The starting design is a 68-residue minibinder that lays its second helix against the target, a thioesterase domain-containing protein from a Deltaproteobacteria bacterium. Its first strand and several loops add contacts alongside. Every structure and binding effect described here is a computational prediction, with nothing measured.

Target sequence: MGIPHTPPARFEVEEDGAVVLPMDHPLAHDGVYLSCALVELAAQLAGRALGSSTVARAGVLVEVRELRLAARAVAGGTRLLPELVIERAAPPLPRVFVRLPGVLEARLTLKVAG

Starting binder sequence: MSEELKKAKEVVEKALKEGKDVKIIVFVKDGKTYLGIIEEDGSVVPLPRSDIDSIEEINDLILNNKKF

The binder's helix runs over the target's Leu34, Cys36 and the loop from Leu67 to Arg72, while its first strand reaches the target's Ile3, Pro8 and Leu61. Each trial makes replacements in the best design so far and is judged against it.

## Trial 1: F27A + T33L

F27A + T33L is predicted to be unfavorable for binding. The binder's Phe27, in the first strand, rests on the target's Ile3, while Thr33, in the second, only grazes Pro26 and Leu27. The variant has no reliable pose, but losing the aromatic ring may cost more than leucine adds.

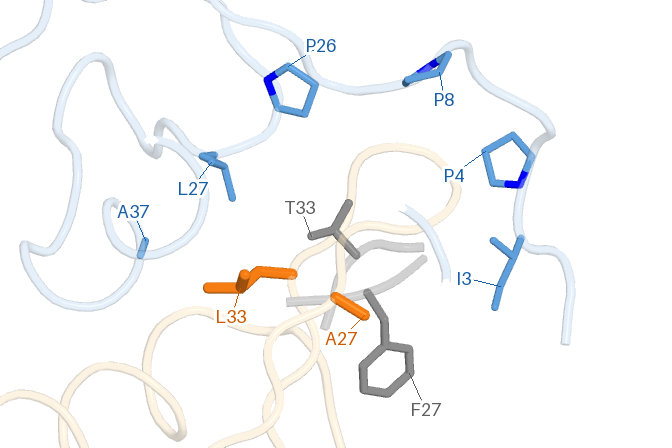
F27A + T33L near the target's Ile3, Pro26 and Leu27, with old side chains gray, new ones orange and target residues blue. Each close-up shows one of several predicted models, with close polar atoms joined by dashes; the text counts only contacts that most of the models share.

## Trial 2: V28I + I62M

Compared with the best design so far, V28I + I62M is predicted to reduce affinity. The binder's strand residue Val28 touches the target's Pro8, and its helix residue Ile62 meets Leu67 and Leu69. Both replacements stay hydrophobic, so shape may be the problem, though the variant's placement is too uncertain to tell.

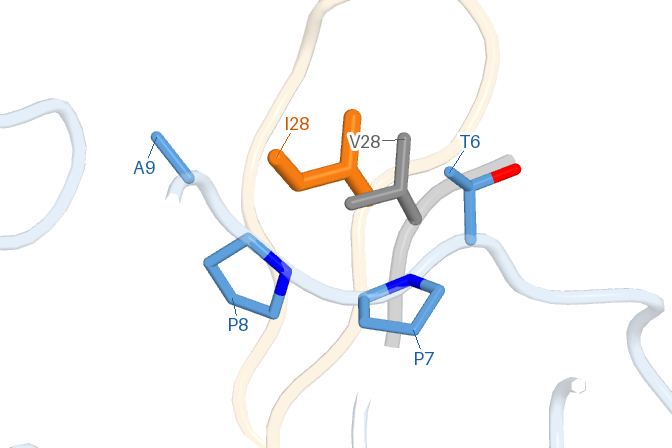
V28I beside the target's Pro7 and Pro8.

## Trial 3: L35D + N59A

For L35D + N59A, the predicted effect is strongly unfavorable. The binder's helix residue Asn59 sits against the target's Leu34 and Cys36 and hydrogen-bonds to the backbone of Cys36 and Arg72, which an alanine side chain cannot do. Aspartate also puts a charge on the second strand, where the binder's Leu35 brushes Cys36. Either could explain why no clear pose emerges.

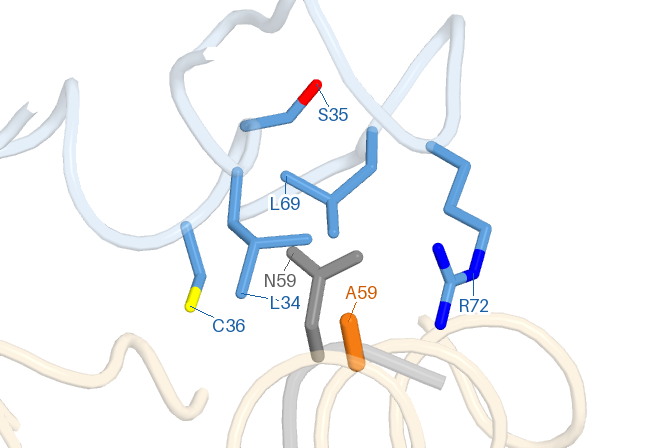
N59A, laid onto the earlier design's pose, near the target's Leu34, Cys36 and Arg72.

## Trial 4: F27A + L63I

When F27A + L63I is applied, the model expects binding to weaken. The binder again gives up the ring that meets the target's Ile3. Its helix residue Leu63 lies against Leu69, Ala71 and Arg72, and isoleucine, branching nearer the backbone, may fit there less well. No dependable pose separates the two effects.

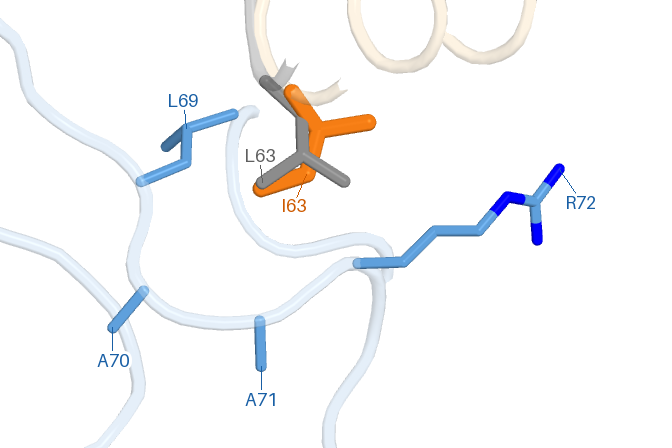
L63I beside the target's Leu69, Ala71 and Arg72.

## Trial 5: K23E + V44R

K23E + V44R is computed to be unfavorable. The binder's loop residue Lys23 forms a salt bridge with the target's Glu63 but also sits near the like-charged Arg65, so glutamate could simply trade one repulsion for another. Arginine brings charge to the third strand, where the binder's Val44 touches the target's Ile3. The new contacts remain unresolved.

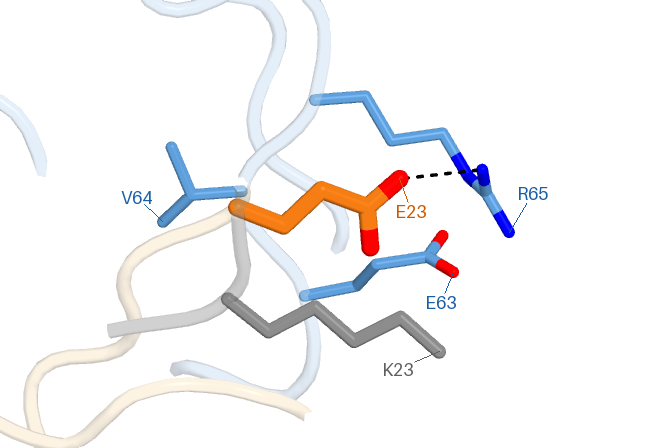
K23E near the target's Glu63 and Arg65.

## Trial 6: T33F + N59E

Against the best design so far, T33F + N59E is predicted to reduce affinity sharply. Glutamate is longer than the binder's Asn59 and lacks its amide hydrogen-bond donor, which may disrupt the bonds to the target's backbone. Phenylalanine adds bulk where Thr33 scarcely reaches the target. The model cannot place this variant with confidence.

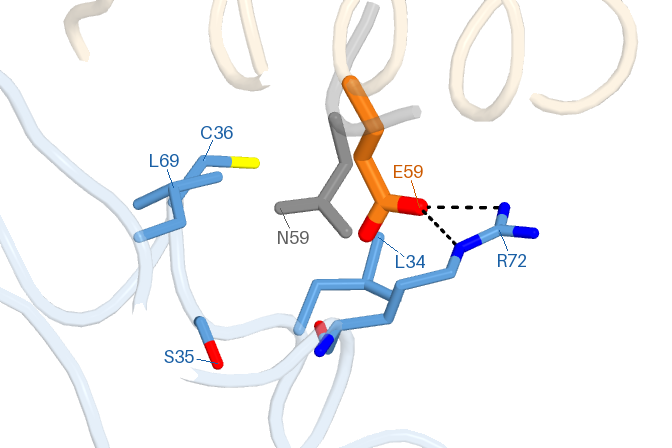
N59E among the target's Leu34, Cys36 and Arg72.

## Trial 7: D21W + I55M

The forecast for D21W + I55M is unfavorable. The binder's loop residue Asp21 pairs with the target's Arg65 and hydrogen-bonds to the backbone of Glu66, and tryptophan has no charge to sustain that pairing. Methionine loosens the compact shape of helix residue Ile55, which rests on the target's Leu34. With the pose uncertain, either may be responsible.

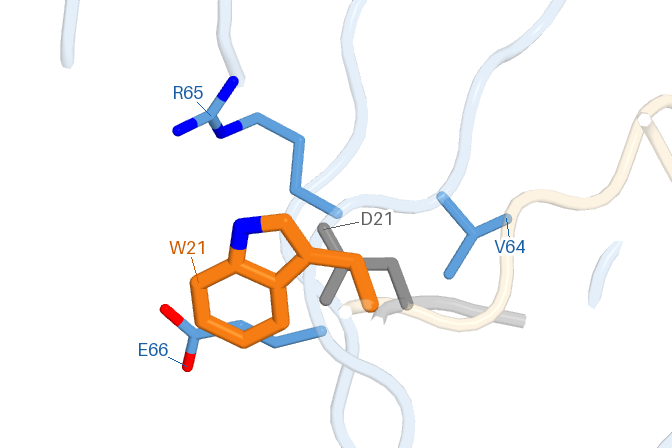
D21W beside the target's Arg65 and Glu66.

## Trial 8: L35Y + I62T

With L35Y + I62T, binding is expected to weaken. Threonine is smaller and more polar than the binder's Ile62, probably a poorer partner for the target's Leu67 and Leu69. Tyrosine enlarges a strand residue that only skims the target's Cys36. No firm pose is available to check either idea.

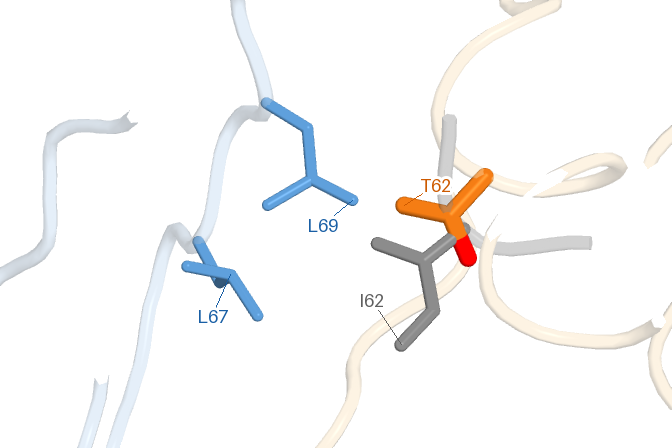
I62T facing the target's Leu67 and Leu69.

## Trial 9: L63Y + K66R

L63Y + K66R is predicted to be favorable for binding. The binder's Tyr63 keeps leucine's partners on the target, Leu69, Ala71 and Arg72, and offers them a broader surface. In the binder's tail, Arg66 still lies against Arg68 and gains a backbone-to-backbone hydrogen bond with Leu69. Asn59 also picks up a bond to the backbone of the target's Ser35.

The helix and tail may be seated more snugly, though neither replacement can take the credit alone. Both are carried forward.

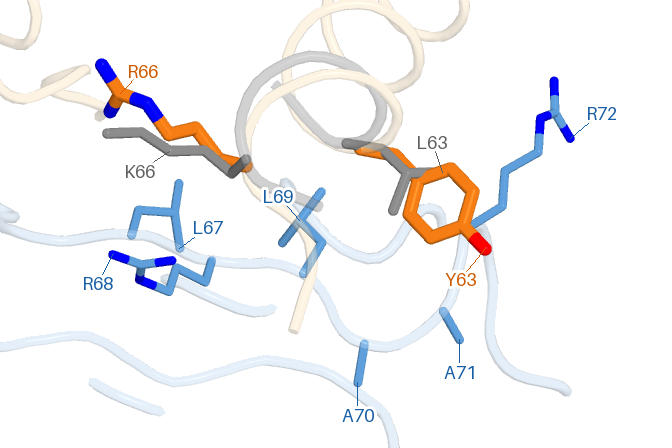
L63Y + K66R along the target's loop from Leu67 to Arg72.

## Trial 10: S43V + I55N

Relative to the new best design, S43V + I55N is predicted to lower affinity greatly. The binder's Ser43, in the third strand, has no steady target contact, whereas Ile55 leans on the target's Leu34. A polar asparagine against that leucine is the likelier culprit, but the variant lacks a trustworthy pose.

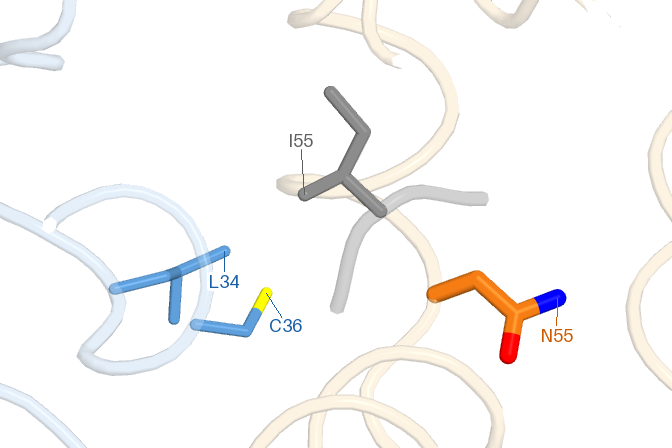
I55N, laid onto the earlier design's pose, near the target's Leu34 and Cys36.

## Trial 11: D21W + D60E

For D21W + D60E, the computed effect is unfavorable. The binder's Trp21 lies against the target's Glu63 and Arg65 but forfeits aspartate's salt bridge and hydrogen bond. On the helix, Glu60 keeps the salt bridge to the target's Arg72, while the binder's Glu56 loses its own. The added packing apparently fails to repay these polar losses.

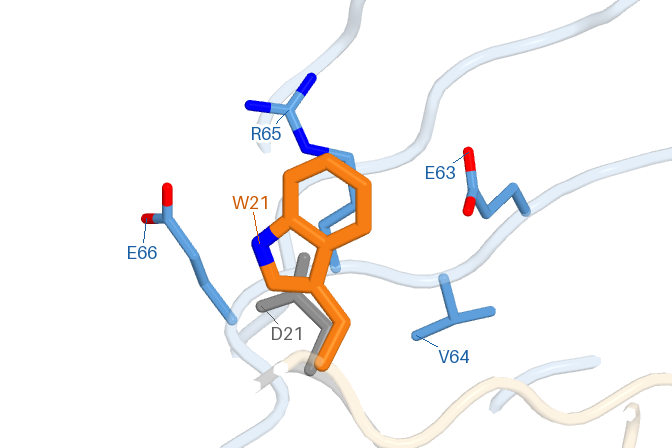
D21W near the target's Glu63, Arg65 and Glu66.

## Trial 12: N59D + F68M

When N59D + F68M is applied, predicted binding weakens greatly. Aspartate has nearly the shape of the binder's Asn59, but its side chain cannot donate hydrogen bonds to backbone carbonyls. Methionine replaces the terminal Phe68, which now touches the target's Arg68, Leu69, Ala70, Leu104 and Glu105. The pose is unresolved, yet every pair that removes Asn59 has fared very badly, which points to the amide.

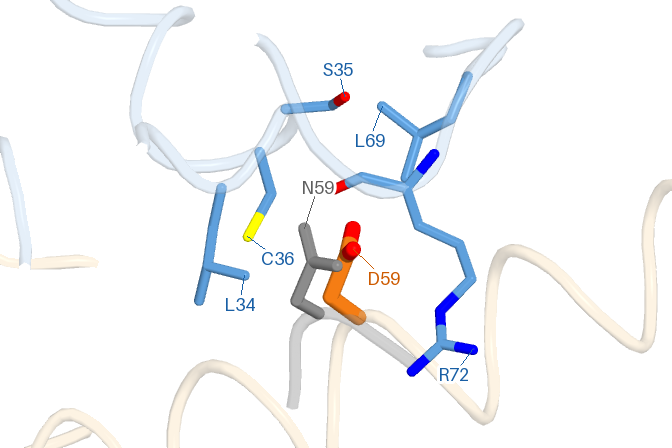
N59D beside the target's Ser35, Cys36 and Arg72.

## Trial 13: E56R + Y63Q

E56R + Y63Q is predicted to be highly unfavorable. The binder's helix residue Glu56 forms a salt bridge with the target's Arg72, so arginine would bring like charges together. Glutamine removes the ring covering the target's Leu69, Ala71 and Arg72. Both are plausible costs, and the model finds no convincing arrangement.

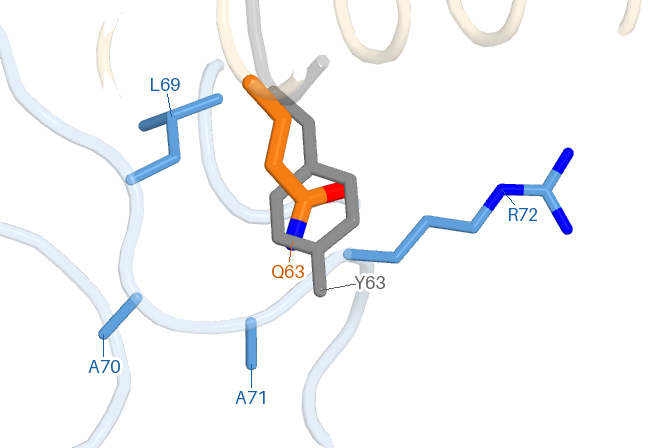
Y63Q near the target's Leu69, Ala71 and Arg72.

## Trial 14: E56I + F68V

Compared with the best design so far, E56I + F68V is predicted to enhance affinity greatly. The binder's Ile56 gives up the salt bridge to the target's Arg72 and settles on Leu34 instead. Val68 lets go of Leu104 but keeps phenylalanine's other contacts, including the backbone hydrogen bond with Leu69.

Extra hydrophobic cover on the target's Leu34 may be worth more than the lost charge pair, though the smaller terminal residue could also contribute. Both replacements are kept.

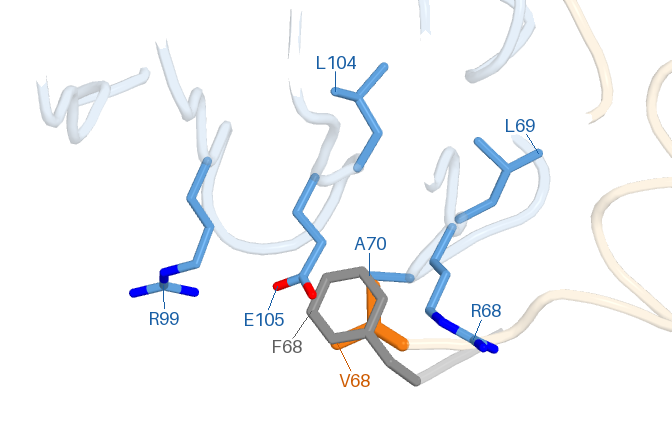
F68V near the target's Arg68, Leu69, Ala70, Leu104 and Glu105.

## Trial 15: R49F + K67F

The prediction for R49F + K67F is strongly unfavorable. The binder's loop residue Arg49 touches and hydrogen-bonds with the target's Pro26 and His29, and Lys67 in the tail makes a backbone hydrogen bond to Arg68. A rigid ring may be awkward at either flexible site, but without a reliable pose the cause stays open.

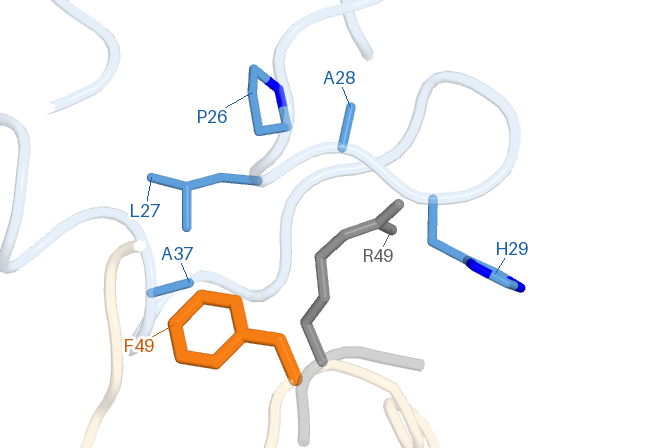
R49F beside the target's Pro26, Leu27 and His29.

## Trial 16: I55E + Y63I

With I55E + Y63I, binding is expected to weaken considerably. Glutamate would put a charge against the target's Leu34, and isoleucine would offer Leu69, Ala71 and Arg72 less surface than tyrosine does. Two hydrophobic contacts on the binder's helix may suffer at once, although the variant's position is uncertain.

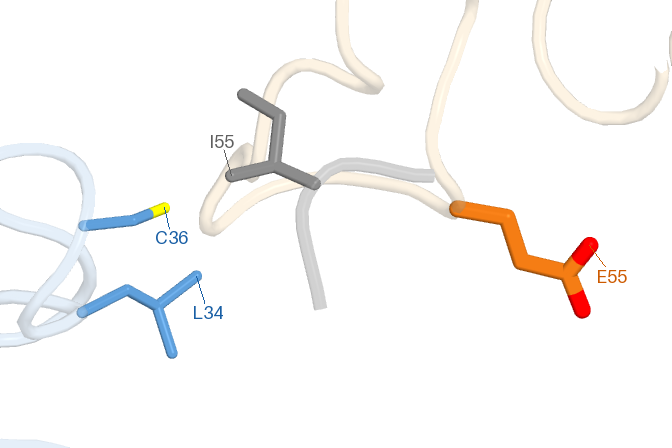
I55E, laid onto the earlier design's pose, near the target's Leu34 and Cys36.

## Trial 17: I24L + I62V

I24L + I62V is computed to be very unfavorable. The binder's Ile24, in the first strand, lightly touches the target's Cys36, Val39, Val64 and Leu67, and Ile62 rests on Leu69. Such conservative replacements may upset a close fit, but no clear pose emerges, and the old contacts hardly explain so large a loss.

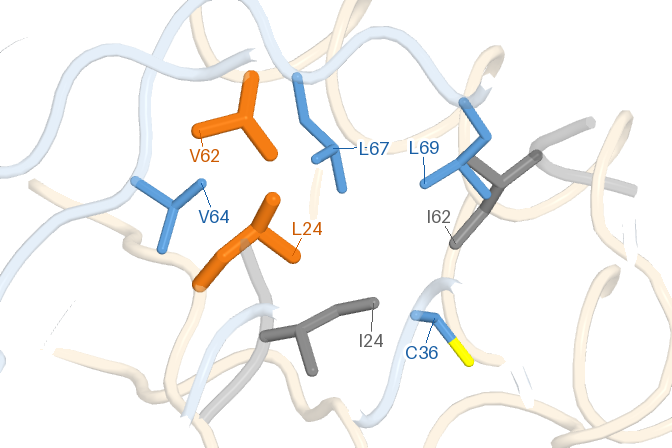
I24L + I62V near the target's Cys36, Val64, Leu67 and Leu69.

## Trial 18: I25F + R49M

Set against the best design so far, I25F + R49M is predicted to enhance affinity. The binder's strand residue Phe25 only brushes the target, at Val39 and Leu61, much as isoleucine brushed Leu61 and Val62. Met49 drops arginine's contacts with Pro26 and His29 and rests on the target's Leu27. A flexible hydrophobic chain may suit that leucine, though the pair leaves the credit undivided. Both are kept.

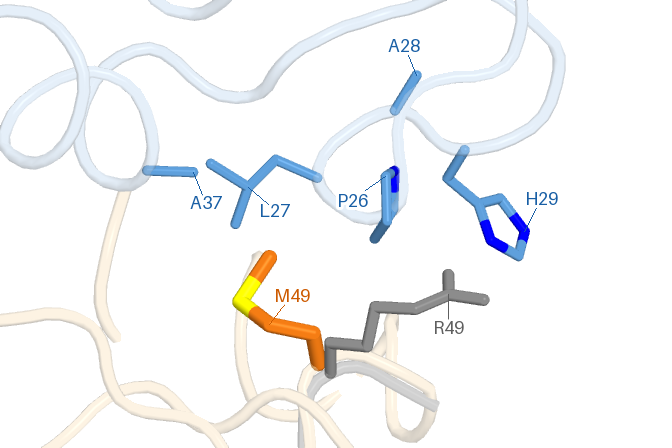
R49M near the target's Pro26, Leu27 and His29.

## The final design

The best design overall carries I25F + R49M + E56I + L63Y + K66R + F68V. Its predicted binding is far better than the starting design's, and its interface is modelled with confidence.

Final binder sequence: MSEELKKAKEVVEKALKEGKDVKIFVFVKDGKTYLGIIEEDGSVVPLPMSDIDSIIEINDLIYNNRKV

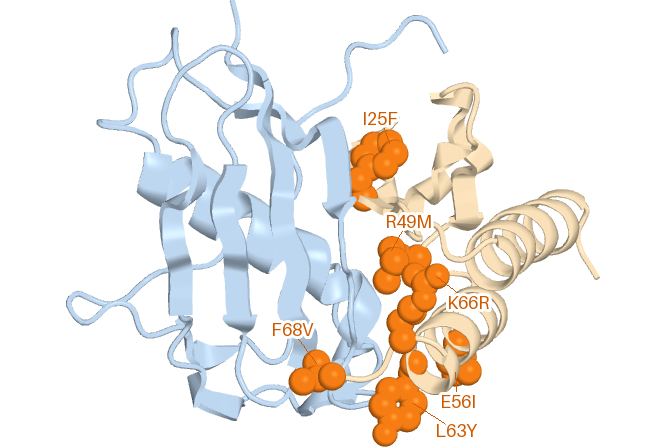
The final complex, with the target pale blue, the binder pale orange and side chains that differ from the start as orange spheres.

## What this target wants

The predictions favor a hydrophobic helix face around a polar anchor. The binder's Ile52, Ile55 and Ile56 cover the target's Leu34, Ile62 meets Leu67 and Leu69, and the Tyr63 ring spans Leu69, Ala71 and Arg72. Among them, Asn59 supplies a neutral amide that bonds to the target's backbone.

Around this core, the predictions favor aliphatic residues at binder positions 24, 26 and 28, methionine at 49, and a tail whose Arg66 and Val68 pair backbones with the target's Leu69. The binder's Lys23 and Asp60 provide salt bridges to Glu63 and Arg72, while Asp21 lies against Arg65.

They argue against replacing Asn59, making position 55 polar, shrinking Ile62 or Tyr63, or putting tryptophan at 21. Because every replacement comes with a partner, these preferences are inferences from pairs.